# Mutating a minibinder against a DUF86 domain-containing protein

Target, a bacterial DUF86 domain-containing protein: MSKHDYRVTLRQIEEYAGRAQEICAGKTLDELVGDWQATLALERALEILGEAVKRLPNDLRNRYTQVEWRAIAGMRDRLIHGYDSIKHEILWNAVHEQLPTLQVTIQQMLDDLESDDTR

Starting binder: ELEALKRVLRRADERLARLMGGDSEEDEDILDTIGFLMYEAYVRAVLHPSGESLFDRFLRYFRELMRENGMDADLVERIIREAREEELRRQ

A model of the two together, with the target as the first chain:
């Protein structure tokens, strides 16, 4: 799969990481859990995010080891198959601990792909 | 202690990927699932301190999560323990 195909996927990751952060913005964990609409939106955003991460090739992901790619991808599988058993505190921690690094890294990956093209 | 556990888990993930990765979409899905269960166990271990060491708390939660998901933890736990032994030798 060519690196140009990955730009679309990287932008999708960036978009849904941003949406997940916006859903949680200004909320405590208790406020999120008490808002069933926000909780469902967060779960769907994280599912889409994880699905997009699964489409990235391993050799690309392995160049940016600051991101826990398998944890993010596996969250999608957990949400699909274990929806009622997953604790929202784990999702909340993923949004706050992992997504800021992911977003910075996605921009770095996009920048790196653009530089490779011009060289 | 916290940073050491993160290094152990990264090393374990790399070993798992070499052992199982790239053979099929099902194998990649299994590796992704294990990766998230390791993350979930890590978060639980950090948020719920006890008299156990951080590593022992992590392993207890990880075994519980693997069992809850119908997966046998024995192989992955062996790999995690081997990664920990390597970490201790480097210290």
């Amino acid at each position: 799969m060519s690196k140009h195909d990955y730009r679309v996927t990287l932008r999708q990751i960036e978009e849904y990481a941003g949406r997940a952060q916006e859903i949680c913005a200004g909320k405590t964990l208790d406020e999120l859990v008490g808002d069933w609409q926000a909780t469902l939106a967060l779960e769907r955003a994280l599912e889409i995010l994880g699905e997009a991460v699964k489409r990235l090739p391993n050799d690309l992901r392995n160049r940016y080891t600051q991101v826990e790619w398998r944890a993010i991808a596996g969250m999608r599988d957990r949400l699909i198959h274990g929806y009622d058993s997953i604790k929202h505190e784990i999702l909340w921690n993923a949004v706050h601990e992992q997504l800021p690094t992911l977003q910075v890294t996605i921009q770095q990956m996009l920048d790196d792909l653009e530089s490779d093209d011009t060289r | 202690e916290l940073e050491a556990l993160k290094r152990v888990l990264r090393r374990a993930d790399e070993r798992l990927a070499r052992l199982m990765g790239g053979d099929s979409e099902e194998d990649e899905d299994i590796l992704d699932t294990i990766g998230f269960l390791m993350y979930e166990a890590y978060v639980r271990a950090v948020l719920h301190p006890s008299g156990e060491s951080l590593f022992d708390r992590f392993l207890r939660y990880f075994r519980e999560l693997m069992r809850e998901n119908g997966m046998d933890a024995d192989l992955v736990e062996r790999i995690i323990r081997e990664a920990r032994e390597e970490e201790l030798r480097r210290q």

All structures and outcomes here come from computation, not from experimental measurement.

## 1. How does the D13I/D32K binder compare with the starting design?

It is predicted to bind far more weakly, so the starting design remains the reference, the best so far. Binder D13, in helix 1, only grazes target R70, but D32, in helix 2, forms salt bridges with target K54 and R70. Lysine would face those positive charges with another, a plausible cause, though the variant has no reliable pose and both mutations could contribute.

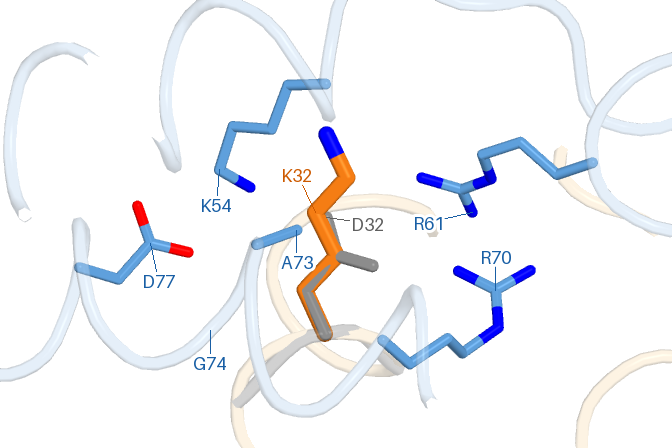
D32K laid onto the earlier pose, with the old side chain gray, the new one orange, and target residues including K54 and R70 blue. Throughout, dashed lines are the polar contacts of just the one model drawn; the discussion ignores those that don't recur across predictions.

## 2. What is the expected outcome of D13Q/F36W?

Probably improved binding, and both mutations carry forward. Binder Q13 only brushes target E68 and R70. In helix 2, tryptophan keeps phenylalanine's contacts with target G74, M75, R78 and I90, exchanging A71 and I86 for L91, while binder E40 loses its salt bridge to R78. The larger ring may suit this mostly nonpolar patch, but neither mutation is tested alone.

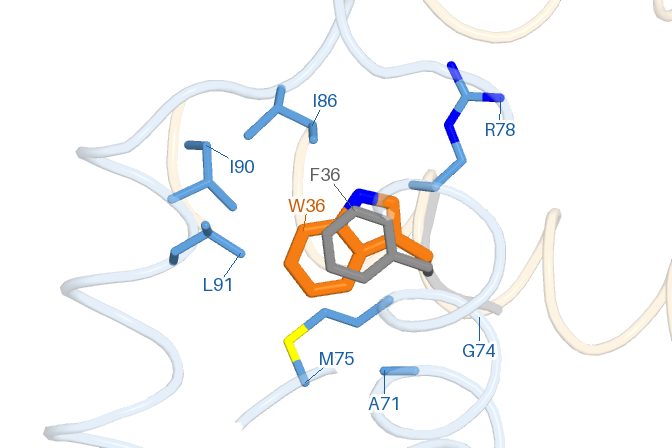
F36W with target G74, M75, R78, I90 and L91.

## 3. Does the binder bind better with W36Y?

Yes, better in the prediction, and this becomes the reference. Tyrosine regains target I86, gives up L91 and keeps the other contacts, so a single ring may fit better than tryptophan's two. In helix 1, binder R10 also gains a salt bridge to target E68 and a hydrogen bond to the T65 backbone.

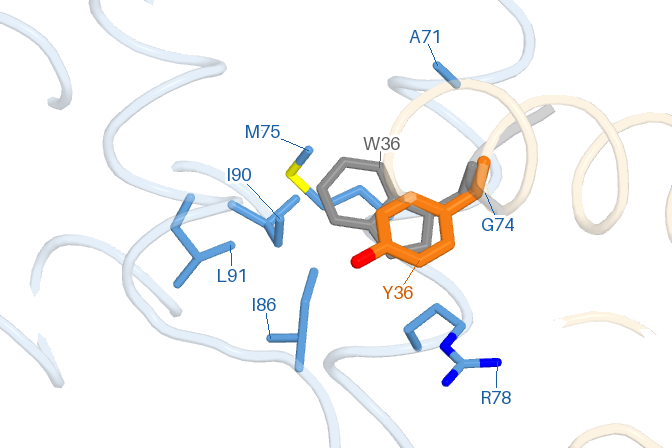
W36Y with target M75, R78, I86, I90 and L91.

## 4. Briefly, what does Y36Q do to binding?

It severely impairs predicted binding, and Y36 stays. Tyrosine lies against target G74, M75, R78, I86 and I90, whereas the glutamine variant cannot be placed with confidence. A flexible, polar amide is presumably a poor substitute for a broad aromatic face here.

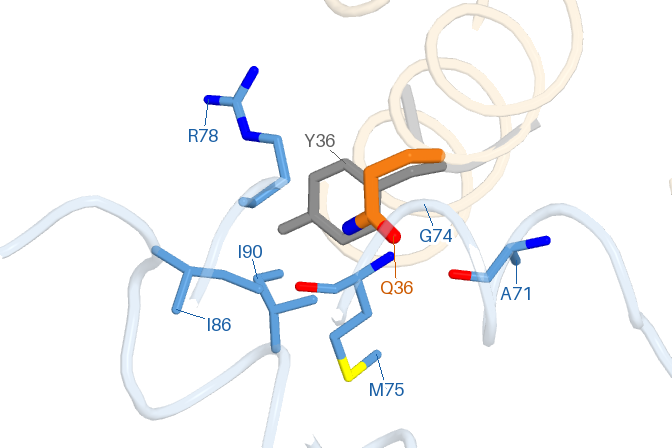
Y36Q laid onto the earlier pose, near target M75, R78, I86 and I90.

## 5. Does K6R affect how the binder binds?

It doesn't appear to in the model, so K6 stays. This helix 1 lysine has no lasting target contact. Arginine reaches target E68 to form a salt bridge, and binder Y39 gains a hydrogen bond to target N93, but neither brings a clear benefit.

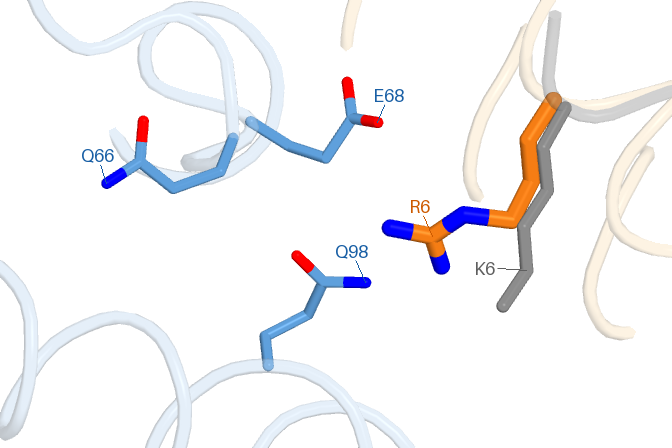
K6R with target Q66, E68 and Q98.

## 6. Would H48R/R84Y be a gain or a loss?

A large predicted loss, and neither mutation is kept. In the loop after helix 2, binder residue 48 trades a hydrogen bond to target E89 for a salt bridge. Residue 84, in helix 4, has no steady target contact in either form. The contacts do not explain the drop.

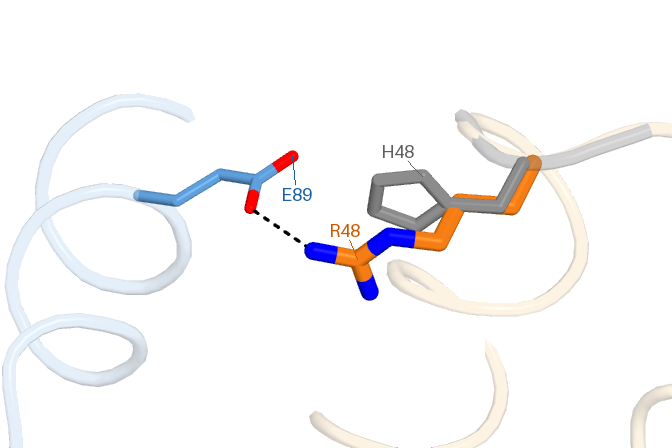
H48R with target E89.

## 7. How does T33L/H48R compare with the reference?

It is predicted to bind more weakly and is set aside. In helix 2, binder L33 adds packing against target R78 that threonine lacks, and R48 again pairs with target E89. Both H48R designs lose ground, which casts suspicion on the arginine without isolating it.

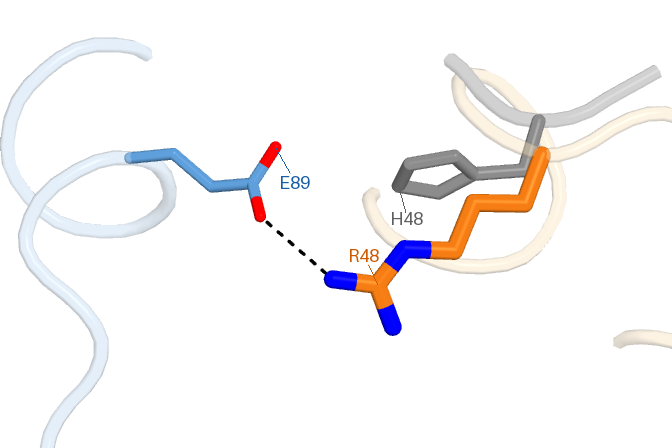
H48R beside target E89.

## 8. What is the expected outcome of E1D/Y42R?

Probably improved binding, making this the new reference. The binder's first residue stays out of contact. In helix 2, Y42 only skims target E97, whereas arginine forms salt bridges with both E68 and E97. Binder R10 loses its links to target T65 and E68, and Y39 gains a hydrogen bond to N93. A positive charge between two glutamates is the likely benefit, though E1D comes with it.

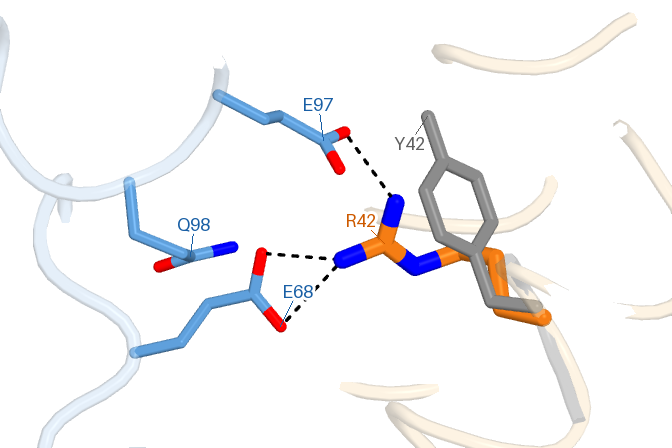
Y42R with target E68, E97 and Q98.

## 9. Does the binder bind better with R44E?

No, far worse in the prediction, so R44 stays. This helix 2 arginine sits near target K87, a like charge, and glutamate turns that into a salt bridge. Elsewhere, among other shifts, binder Y36 loses target I86, Y39 loses M75, and N69 loses its hydrogen bond to R78. Those losses may outweigh the attractive new pairing.

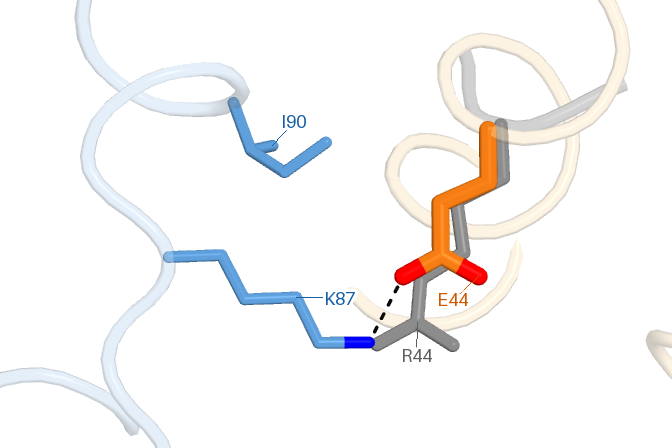
R44E with target K87 and I90.

## 10. Briefly, what does D32T/H48K do to binding?

It impairs predicted binding and is dropped. Binder T32 still touches target A73 but lacks aspartate's salt bridges to K54 and R70. K48 gives up histidine's hydrogen bond to target E89 and only grazes I86. Binder D29 also loses its bridge to K54. Either mutation could be responsible.

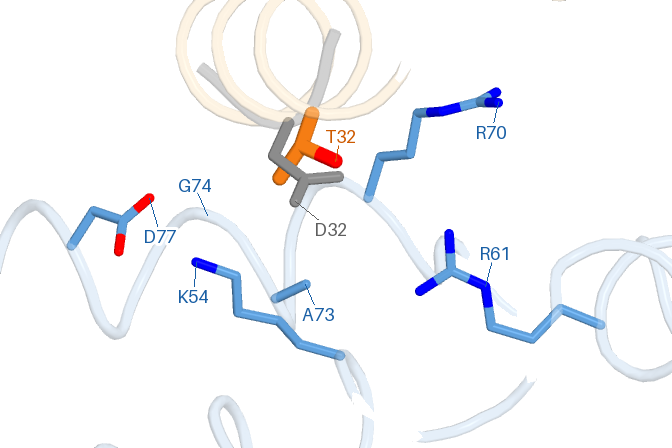
D32T with target K54, R70, A73 and D77.

## 11. Does V43I/R44N affect binding?

It doesn't appear to in the model, and the reference stands. In helix 2, isoleucine rests on target I90 and N93 just as valine does. Asparagine removes the like charge near target K87 and hardly reaches I90. With design 9, this suggests that the repulsion costs little.

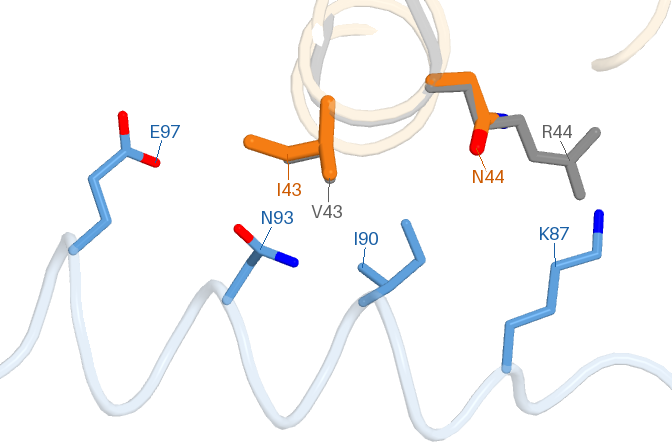
V43I/R44N with target K87, I90 and N93.

## 12. Would K6I be a gain or a loss?

Neither, by the prediction, so K6 remains. Isoleucine, like lysine, makes no steady contact with the target. This helix 1 position seems to tolerate both charged and nonpolar side chains.

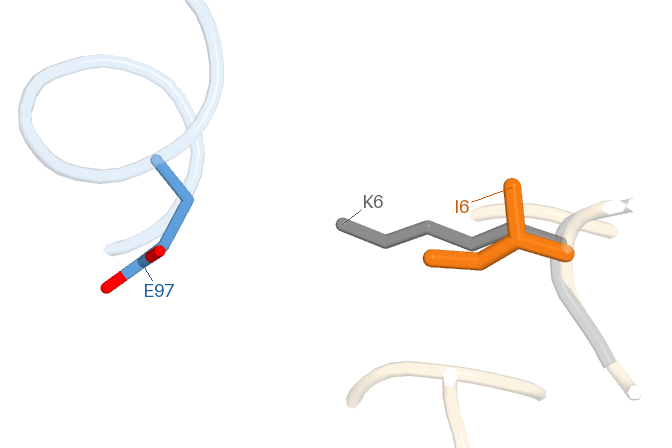
K6I with target E97.

## 13. How does Y39I compare with the reference?

It is predicted to bind far more weakly, and Y39 is retained. From helix 2, this tyrosine touches target A71, M75, I90, A94 and Q98, and hydrogen-bonds to N93 and the A94 backbone. Isoleucine keeps only A71, presumably because it lacks both the ring's reach and its hydroxyl.

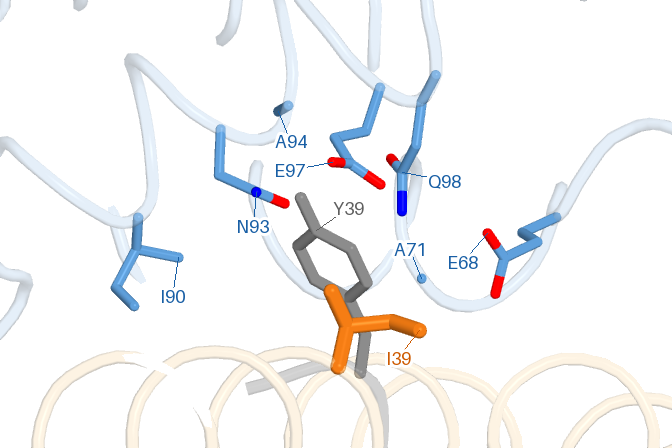
Y39I with target A71, I90, N93, A94 and Q98.

## 14. What is the expected outcome of D32E?

Probably greatly diminished binding, so D32 stays. Glutamate keeps the salt bridge to target K54 and the contact with A73, but merely rests against R70. Since the charge is unchanged, the extra methylene probably misplaces the carboxylate for pairing with both basic residues.

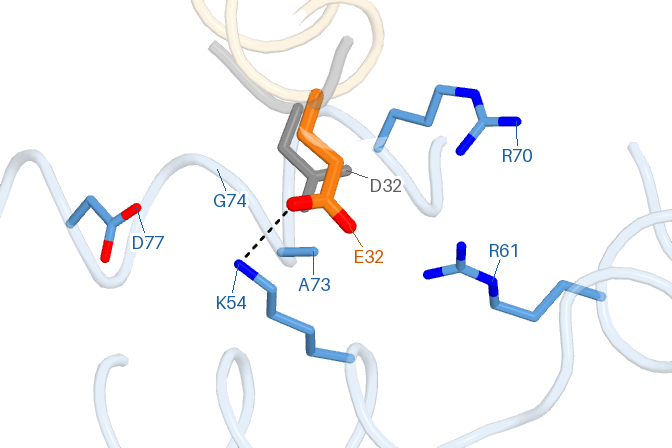
D32E with target K54, R70, A73 and D77.

## 15. Does the binder bind better with D29A?

No, about the same in the prediction, and D29 remains. Alanine removes this helix 2 residue's salt bridge to target K54, but also its proximity to the negatively charged target D77. The two effects may cancel, or both may be small.

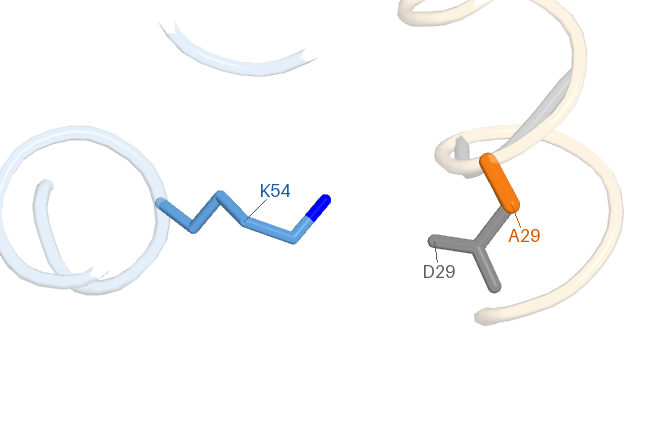
D29A with target K54.

## 16. Briefly, what does K6R/E28D do to binding?

It has no clear predicted effect and is not adopted. Binder R6 again pairs with target E68. In helix 2, D28 preserves glutamate's hydrogen bond to target N58 and salt bridge to R70, so side-chain length seems less critical here than at 32.

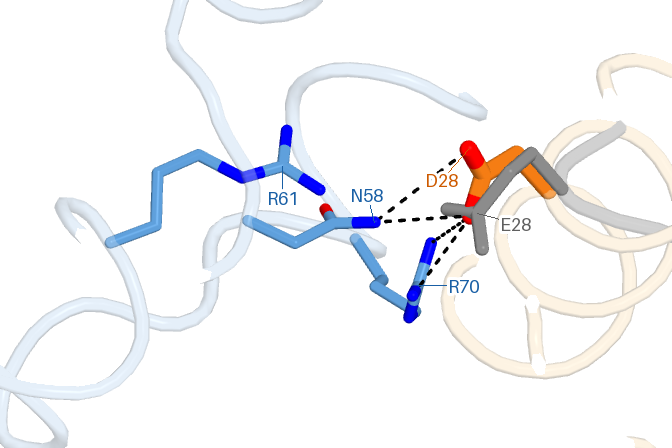
E28D with target N58, R61 and R70.

## 17. Does S24D/D32N affect binding?

It seems to: predicted binding weakens, and the reference holds. Binder loop residue 24 has no steady target contact before or after. Asparagine at 32 is about aspartate's size but neutral, leaving one hydrogen bond to target R70 in place of two salt bridges. The missing charge is the likelier cause, though it is not isolated.

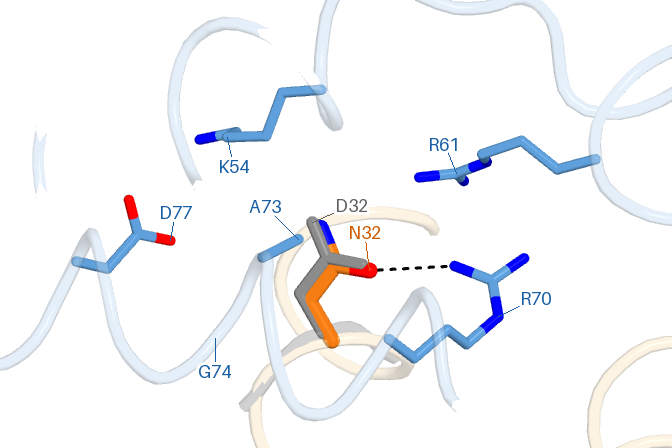
D32N with target K54, R70, A73 and D77.

## 18. Would E28D/L31M be a gain or a loss?

Neither is predicted, so the reference is unchanged. Binder D28 again holds target N58 and R70, and methionine at 31, in helix 2, lies against R70 as leucine does. Both conservative swaps preserve their contacts.

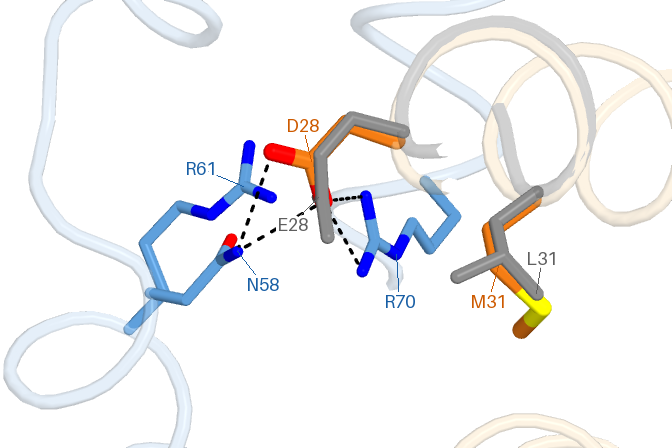
E28D/L31M with target N58, R61 and R70.

## 19. How does E40Q/L47P compare with the reference?

It is predicted to bind more weakly and is not kept. Binder Q40 touches target I90 as glutamate does, but proline loses leucine's packing against target E89, and Y39 loses M75. Proline may also distort the end of helix 2, though the two mutations cannot be separated.

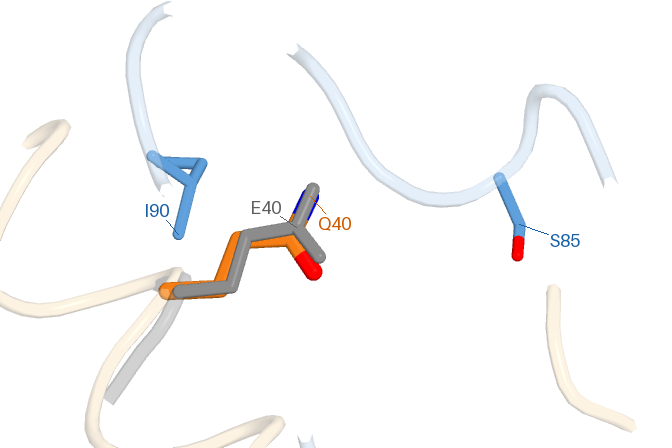
E40Q with target S85 and I90.

## Which design comes out best, and what does this target want?

Design 8 is best. It carries E1D/D13Q/F36Y/Y42R relative to the start and is predicted to bind far better, with a confidently modelled interface.

Final binder: DLEALKRVLRRAQERLARLMGGDSEEDEDILDTIGYLMYEARVRAVLHPSGESLFDRFLRYFRELMRENGMDADLVERIIREAREEELRRQ

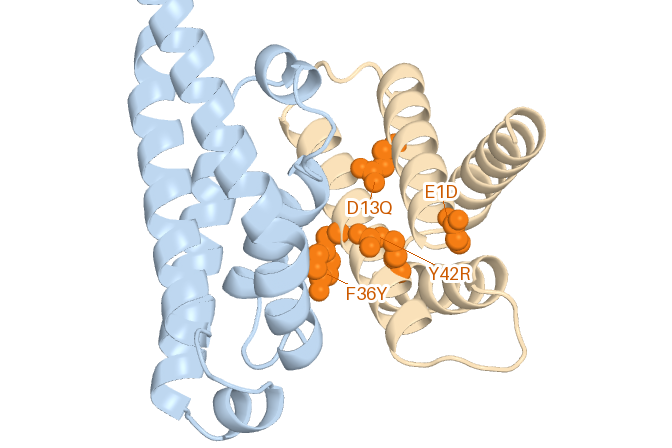
The final complex, with the target pale blue, the binder pale orange, and side chains that differ from the start as orange spheres.

The predictions favor an interface carried by binder helix 2. Position 32 wants aspartate, with the charge and length to pair with target K54 and R70. Position 36 wants an aromatic ring, tyrosine ahead of tryptophan, against target M75, R78, I86 and I90. Position 39 wants tyrosine for both packing and hydrogen bonds around target I90, N93 and A94. Arginine at 42, between target E68 and E97, is favored, although it is only tested alongside E1D.

Binder positions 6, 28, 29, 31 and 43 tolerate the changes tried. The predictions argue against lengthening D32, removing either aromatic ring, or placing glutamate at 44. Less directly, they discourage neutralizing or reversing the charge at 32, replacing H48, or putting proline at 47. An added salt bridge alone is no assurance of better predicted binding.